# Nanobody variants against a Methylococcaceae DUF6794 protein

A single tyrosine is the only aromatic residue in the modelled binding site on this DUF6794 domain-containing protein from Methylococcaceae. The site also includes helical leucines, aspartates and an extended N-terminal segment. All structures and binding outcomes here were computed, not measured.

Target sequence (possibly one domain of the protein): MKTQGLAPQLAGLQPPTTVSAAVEQLCLILSDADKLALAAKSEDQLVDYHLSLGLAIRNAWLYTPENQLLQDCGVRHPDDASAVIIHALWKNL

Starting nanobody (VHH): EVQLVESGGGLVQAGGSLRLSCAASGSTFSTSGVGWYRQAPGKQRVVVASISSGGSTGYSNSVKGRFTISRDNAKNTVYLQMNSLKPEDTAVYYCWLVGEHFLTYWGQGTQVTVSS

Numbering is sequential along each chain, without an antibody scheme. Every swap was in the binder, and each mutant was built on and compared with the current lead, initially the starting nanobody.

At the outset, the binder's CDR3 lay along the target's N-terminal segment and reached its tyrosine, Tyr49. CDR1 and CDR2 met target Leu28 and Asp32, while framework residues contacted the target between Lys2 and Gln14.

## 1. p.Trp96His + p.Glu100Leu

This CDR3 pair was predicted to weaken binding severely. Binder Trp96 had rested against target Gln9, and Glu100 against target Ala33. The mutant yielded no reliable complex, so the smaller ring and the lost charge could not be assessed separately.

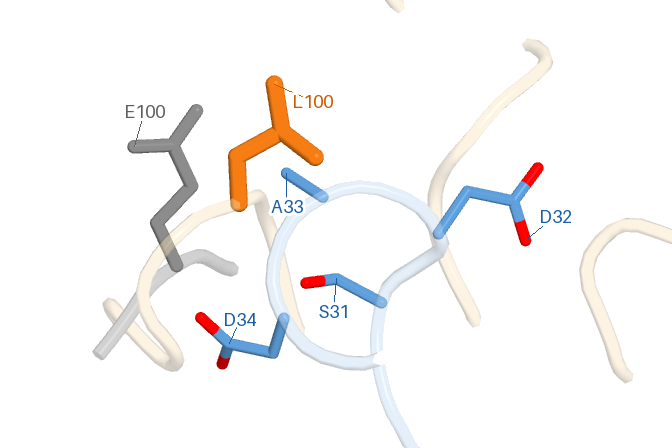
The p.Glu100Leu swap, overlaid on the earlier pose near target Ser31 to Asp34, with the old side chain gray, the new one orange and target residues blue. The close-ups each come from a single predicted structure, whose polar contacts are dashed; only those that persist from model to model count as bonds in the text.

## 2. p.Gly58Tyr

This CDR2 swap gave a predicted loss. Where glycine had only grazed target Leu13, tyrosine packed against both Leu13 and Leu28. However, binder Val47 lost its own contact with Leu13, suggesting that the ring was accommodated at a neighbor's expense.

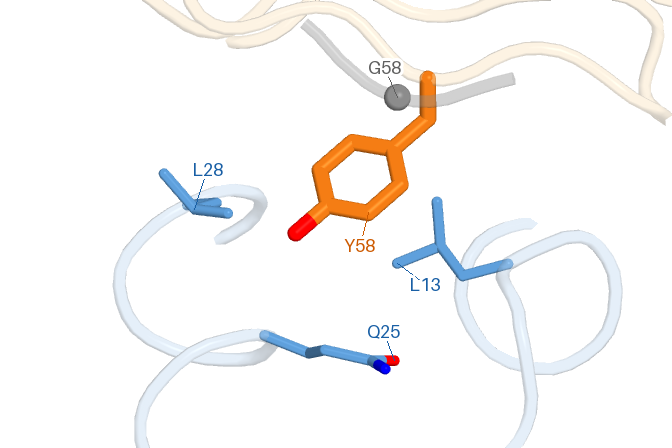
The p.Gly58Tyr swap with target Leu13, Gln25 and Leu28.

## 3. p.Val98Ile

Lengthening this CDR3 side chain was computed to be unfavorable. Valine had touched target Leu6, Ile29 and Leu30, whereas isoleucine missed Leu30. Binder Val47 gained packing on target Gln9, but Tyr37 lost its hydrogen bonds to target Gln4 and Gln9. The extra carbon may have shifted an already close fit.

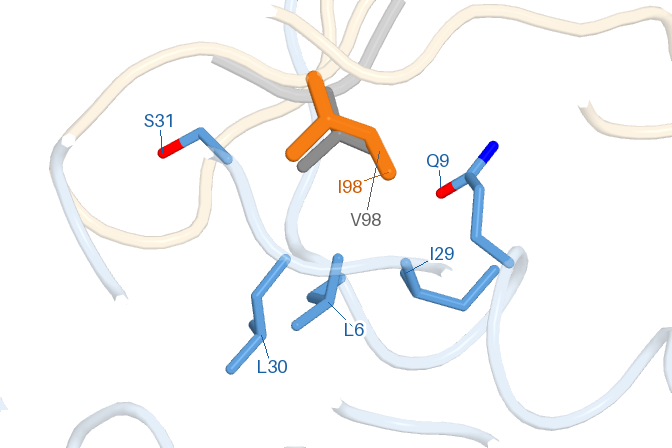
The p.Val98Ile swap among target Leu6, Gln9, Ile29 and Leu30.

## 4. p.Ser52Leu + p.Phe102Tyr

A large predicted loss followed these swaps. In the binder, CDR2 Ser52 had contacted target Leu28, while CDR3 Phe102 had nestled among target Leu30, Asp34, Tyr49, Ser52 and Leu53. No dependable pose emerged. Both replacements added bulk, and either could have crowded the interface.

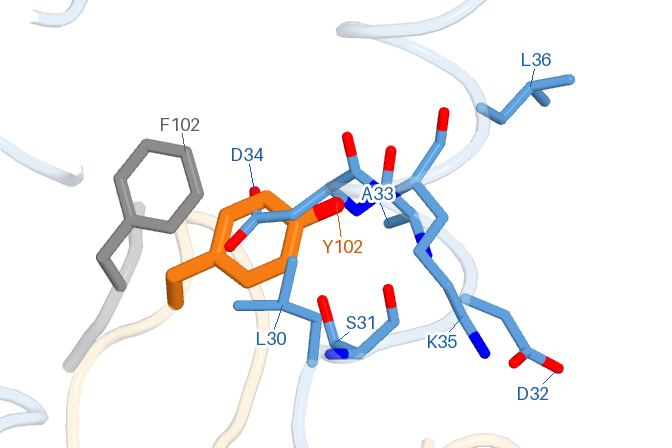
The p.Phe102Tyr swap, overlaid on the earlier pose beside target Leu30 to Leu36.

## 5. p.Glu100Asp + p.Phe102Thr

This pair was predicted to be strongly deleterious, and the mutant could not be placed with confidence. Aspartate shortened the CDR3 side chain that had reached target Ala33. Threonine removed the ring lying against target Leu30, Tyr49 and Leu53, a plausible cause that was not tested alone.

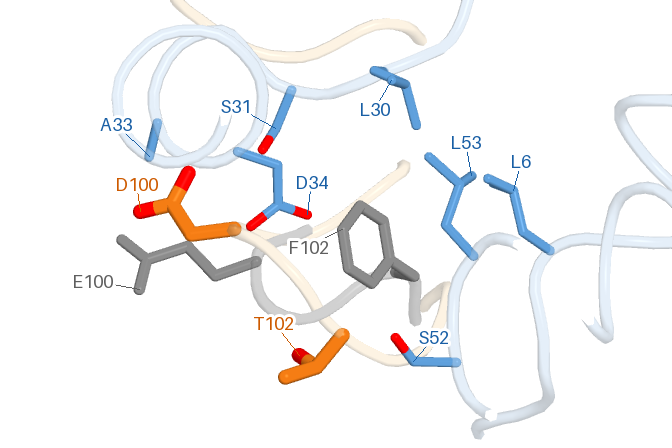
The p.Phe102Thr and p.Glu100Asp swaps, overlaid on the earlier pose near target Leu30, Ala33, Asp34 and Leu53.

## 6. p.Gly58Ser + p.Tyr59Asn

These CDR2 swaps were predicted to be neutral, and the starting nanobody remained the current lead. Both positions merely brushed target Leu13 before and after. Binder Trp96 picked up a contact with target Ile29, without evident benefit.

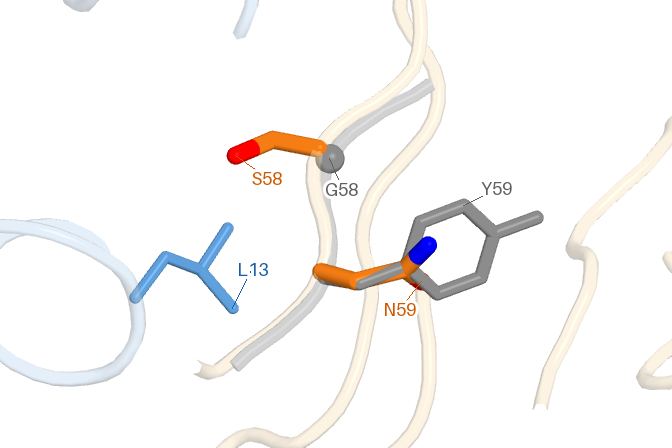
The p.Gly58Ser and p.Tyr59Asn swaps beside target Leu13.

## 7. p.Ser50Ala + p.Gly58Tyr

Together, these CDR2 swaps were predicted to strengthen binding greatly, and the mutant became the current lead. Binder Tyr58 again packed against target Leu13 and Leu28, but now also hydrogen-bonded to the backbone of target Gln14. Binder Val47 kept its Leu13 contact and gained a backbone hydrogen bond with target Gly12. Binder Gly99 bonded to target Ser31, while Tyr37 and Arg45 released target Gln4.

Ala50, like the serine before it, made little contact. Yet it was the only difference from mutant 2, so it presumably helped indirectly, letting the tyrosine settle beside the leucines.

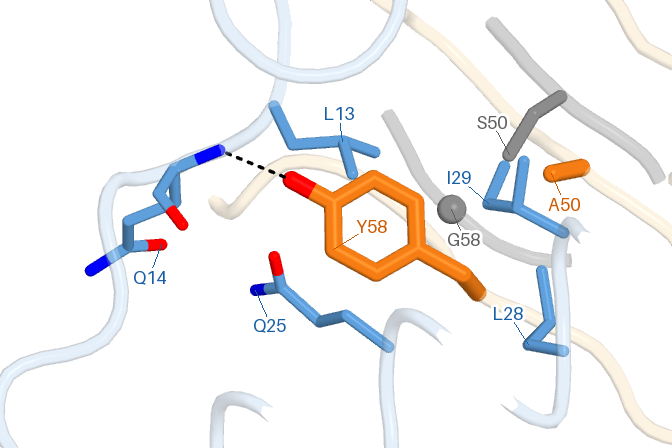
The p.Gly58Tyr and p.Ser50Ala swaps with target Leu13, Gln14, Leu28 and Ile29.

## 8. p.Gly33Lys + p.Tyr105Ser

The combination was computed to be highly unfavorable and produced no trustworthy pose. Binder Gly33, in CDR1, had skirted target Leu28, Ile29 and Leu30, where a long, charged side chain might fit poorly. Serine also removed the CDR3 ring that had covered target Met1 and Thr3, so either swap could have been responsible.

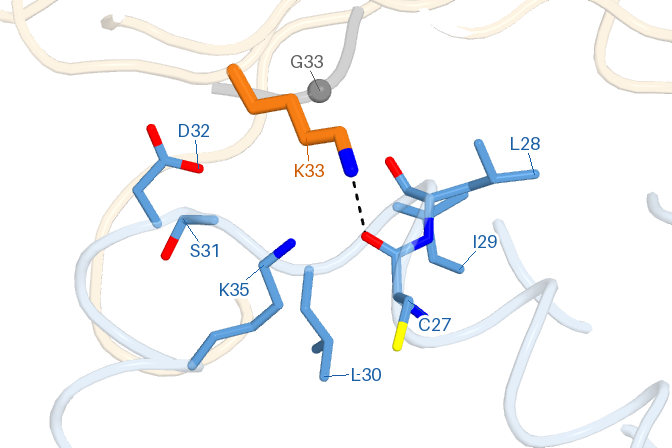
The p.Gly33Lys swap near target Cys27 to Asp32 and Lys35.

## 9. p.Gly99Val + p.Phe102Gly

Predicted binding fell sharply with this CDR3 pair, leaving no credible arrangement of the complex. Binder Gly99 had made a backbone hydrogen bond to target Ser31, which a branched residue might disturb. Glycine at 102 eliminated the side chain that had packed against target Leu6, Leu30, Tyr49 and Leu53.

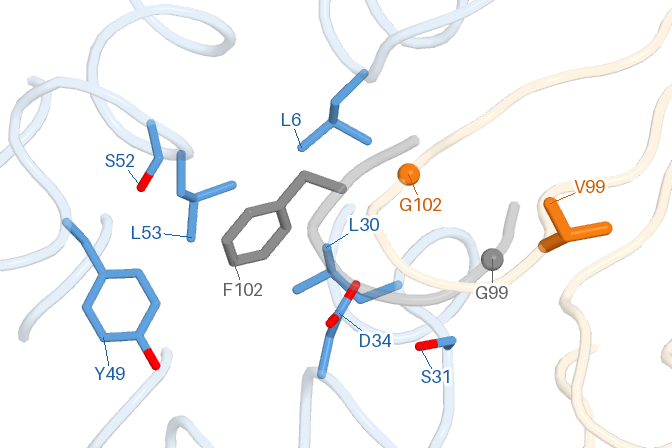
The p.Phe102Gly and p.Gly99Val swaps with target Leu6, Leu30, Ser31, Tyr49 and Leu53.

## 10. p.Thr31Arg + p.Tyr58Trp

These swaps were predicted to weaken binding. In CDR1, arginine preserved threonine's packing and backbone hydrogen bond with target Asp32. Tryptophan still reached target Leu13 and Leu28, but lacked tyrosine's bond to the Gln14 backbone. Binder Val47 and Asn61 also lost nearby contacts, which pointed toward the larger ring without isolating it.

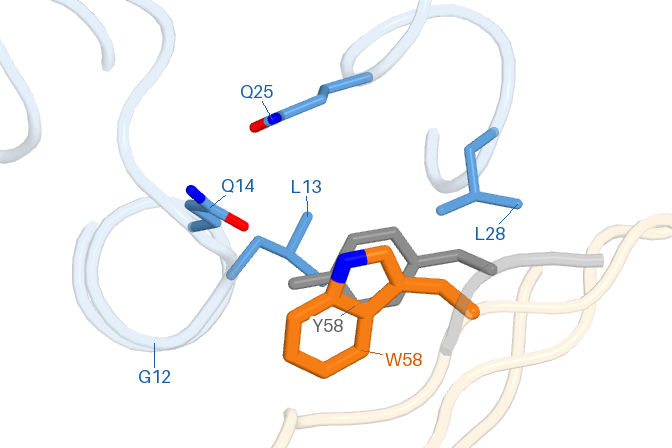
The p.Tyr58Trp swap with target Gly12, Leu13, Gln14 and Leu28.

## 11. p.Thr104Leu

This CDR3 swap brought a predicted gain and was carried forward. Threonine had hydrogen-bonded to the backbone of target Gln4 and Gly5 and packed against Leu6 and Gln9. Leucine kept the backbone-to-backbone bond with Gln4 and lay against Gln4 and Gln9. Although binder Gly99 and Phe102 lost backbone bonds, nonpolar coverage of the glutamines apparently mattered more.

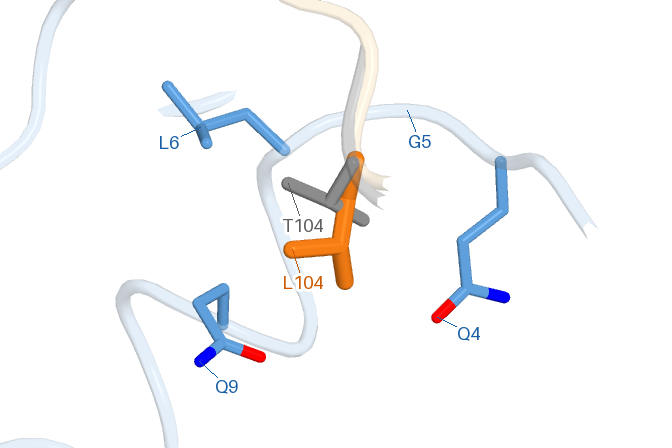
The p.Thr104Leu swap with target Gln4, Gly5, Leu6 and Gln9.

## 12. p.Tyr58Gly

Restoring glycine was predicted to be deleterious. Packing against target Leu13 and Leu28 dwindled, the Gln14 hydrogen bond vanished, and a new contact between binder Ala50 and Leu28 did not compensate. With alanine at 50, the tyrosine therefore appeared to contribute in its own right.

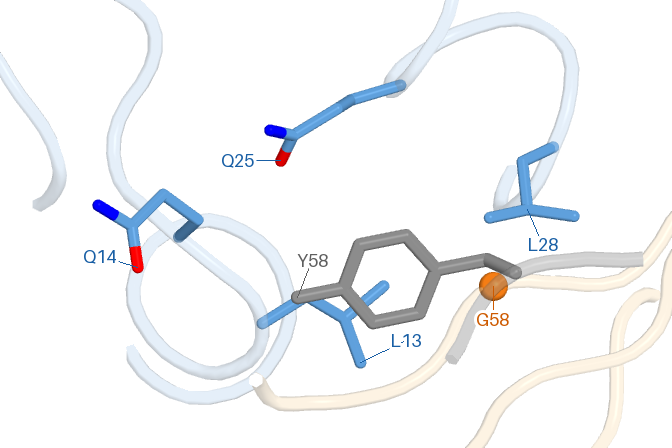
The p.Tyr58Gly swap with target Leu13, Gln14, Gln25 and Leu28.

## 13. p.Gly33Asn

A large predicted loss resulted from this CDR1 swap. Unlike glycine, asparagine hydrogen-bonded to the backbone of target Cys27, Leu28 and Leu30 and packed against Leu28. Meanwhile, binder Thr31 lost its packing on target Asp32, and binder Ser52 its packing on Leu28. A side chain here may have wedged the surfaces apart despite the added bonds.

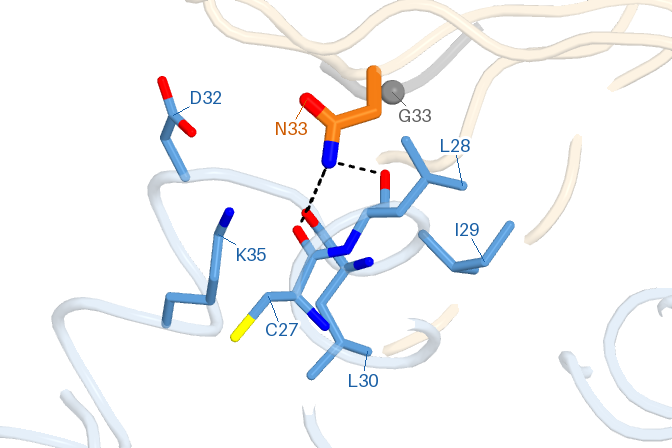
The p.Gly33Asn swap with target Cys27, Leu28, Leu30 and Asp32.

## 14. p.Thr31Asp + p.Trp96Gln

This mutant was computed to be very unfavorable, with no well-defined pose. Aspartate introduced a potentially repulsive charge where binder Thr31 had met target Asp32. Glutamine removed the indole that had spanned target Gln9 and Ile29. Their separate effects remained unknown.

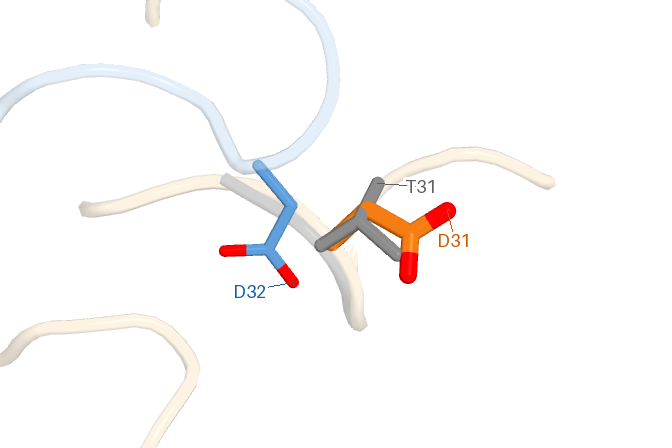
The p.Thr31Asp swap, overlaid on the earlier pose beside target Asp32.

## 15. p.Ala50Thr

Predicted binding was essentially unchanged, and alanine was retained. Threonine packed against target Leu28, which alanine had scarcely reached. Binder Tyr58 traded its Leu28 contact and Gln14 hydrogen bond for packing on target Gln25, so the changes may have cancelled.

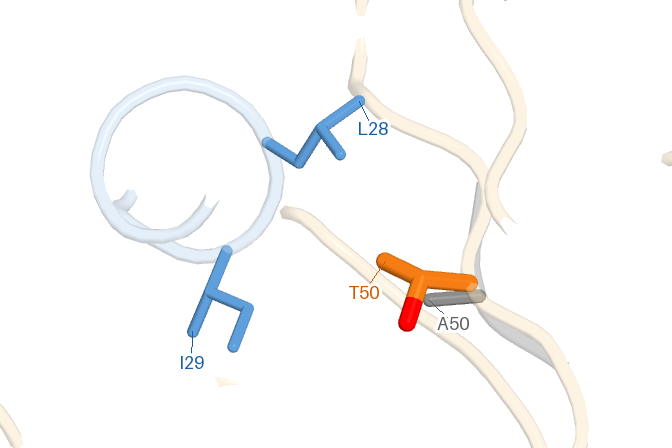
The p.Ala50Thr swap beside target Leu28 and Ile29.

## 16. p.Tyr58Gln

Glutamine was predicted to weaken binding substantially. It kept tyrosine's contact with target Leu28 but not those with Leu13 and Gln14. Hydrogen bonds from binder Arg45 to target Gln9 and from binder Val47 to target Gly12 also disappeared. A flexible amide was probably a poor substitute for a ring between leucines.

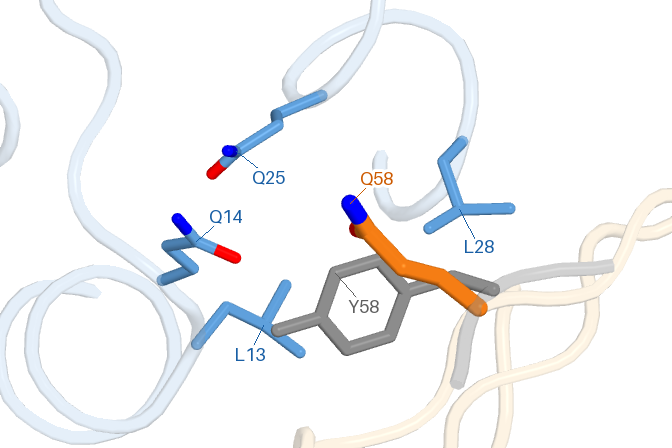
The p.Tyr58Gln swap with target Leu13, Gln14, Gln25 and Leu28.

## 17. p.Ser56Gly

This CDR2 swap was computed to be neutral and was not adopted. Serine and glycine alike had only marginal contact with target Leu28, consistent with a peripheral position.

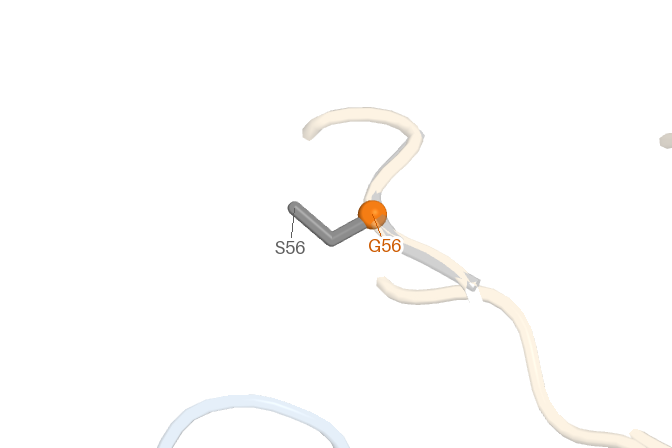
The p.Ser56Gly swap, with no target residue close enough to be drawn.

## 18. p.Gly99Ala + p.Leu103Phe

This CDR3 pair was predicted to be beneficial, and both swaps were kept. Alanine, like glycine, only skimmed target Ser31 and Asp34. Phenylalanine packed along target Lys2, Thr3 and Gln4, where leucine had hardly touched Gln4. Binder Glu1 gained a salt bridge with Lys2, and Val98 regained target Leu30.

The backbone bonds of binder Leu104 and Trp106 moved from target Gln4 and Lys2 to Thr3 and Met1, suggesting that the strand pairing had slipped. The new ring offered the more visible explanation, but neither swap was tested alone.

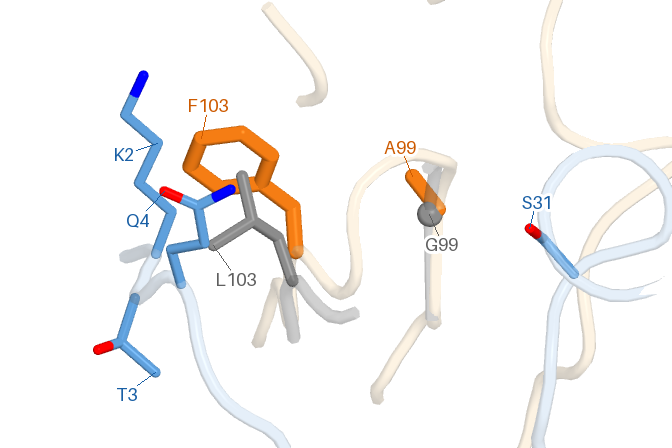
The p.Leu103Phe and p.Gly99Ala swaps with target Lys2, Thr3, Gln4 and Ser31.

## Final design and target preferences

Mutant 18 was the best design overall, with a confidently modelled interface and a large predicted gain over the start. It carried p.Ser50Ala + p.Gly58Tyr + p.Gly99Ala + p.Leu103Phe + p.Thr104Leu.

Final sequence: EVQLVESGGGLVQAGGSLRLSCAASGSTFSTSGVGWYRQAPGKQRVVVAAISSGGSTYYSNSVKGRFTISRDNAKNTVYLQMNSLKPEDTAVYYCWLVAEHFFLYWGQGTQVTVSS

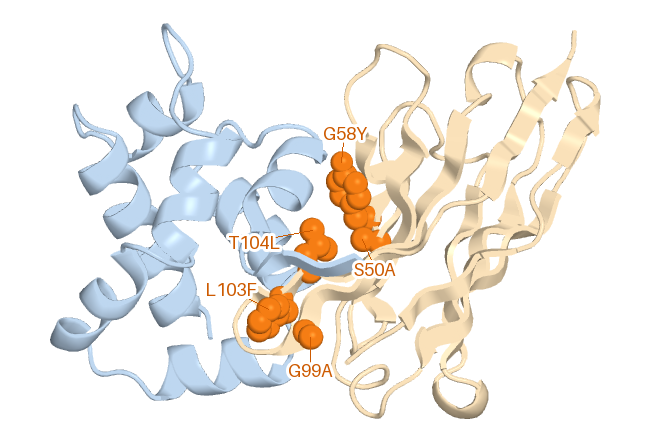
The final complex, with the target pale blue, the binder pale orange and side chains that differ from the start as orange spheres.

The predictions favored nonpolar coverage in three regions. Target Leu13 and Leu28 suited tyrosine at binder position 58, provided 50 was alanine or threonine rather than serine. The target's N-terminal segment suited backbone pairing with Leu104 and Trp106, alongside Phe103, which arrived with Ala99. The patch around target Leu6, Ile29, Leu30, Tyr49 and Leu53 was covered by binder Trp96, Val98 and Phe102. Every mutant lacking Trp96 or Phe102 lost a reliable pose, although each carried a second swap.

The predictions disfavored replacing binder Gly33, enlarging Val98 to isoleucine, exchanging Tyr58 for glycine or glutamine, and possibly placing an acidic residue opposite target Asp32. Overall, they favored side chains that covered the target while preserving neighboring contacts, over those that added hydrogen bonds but displaced existing packing.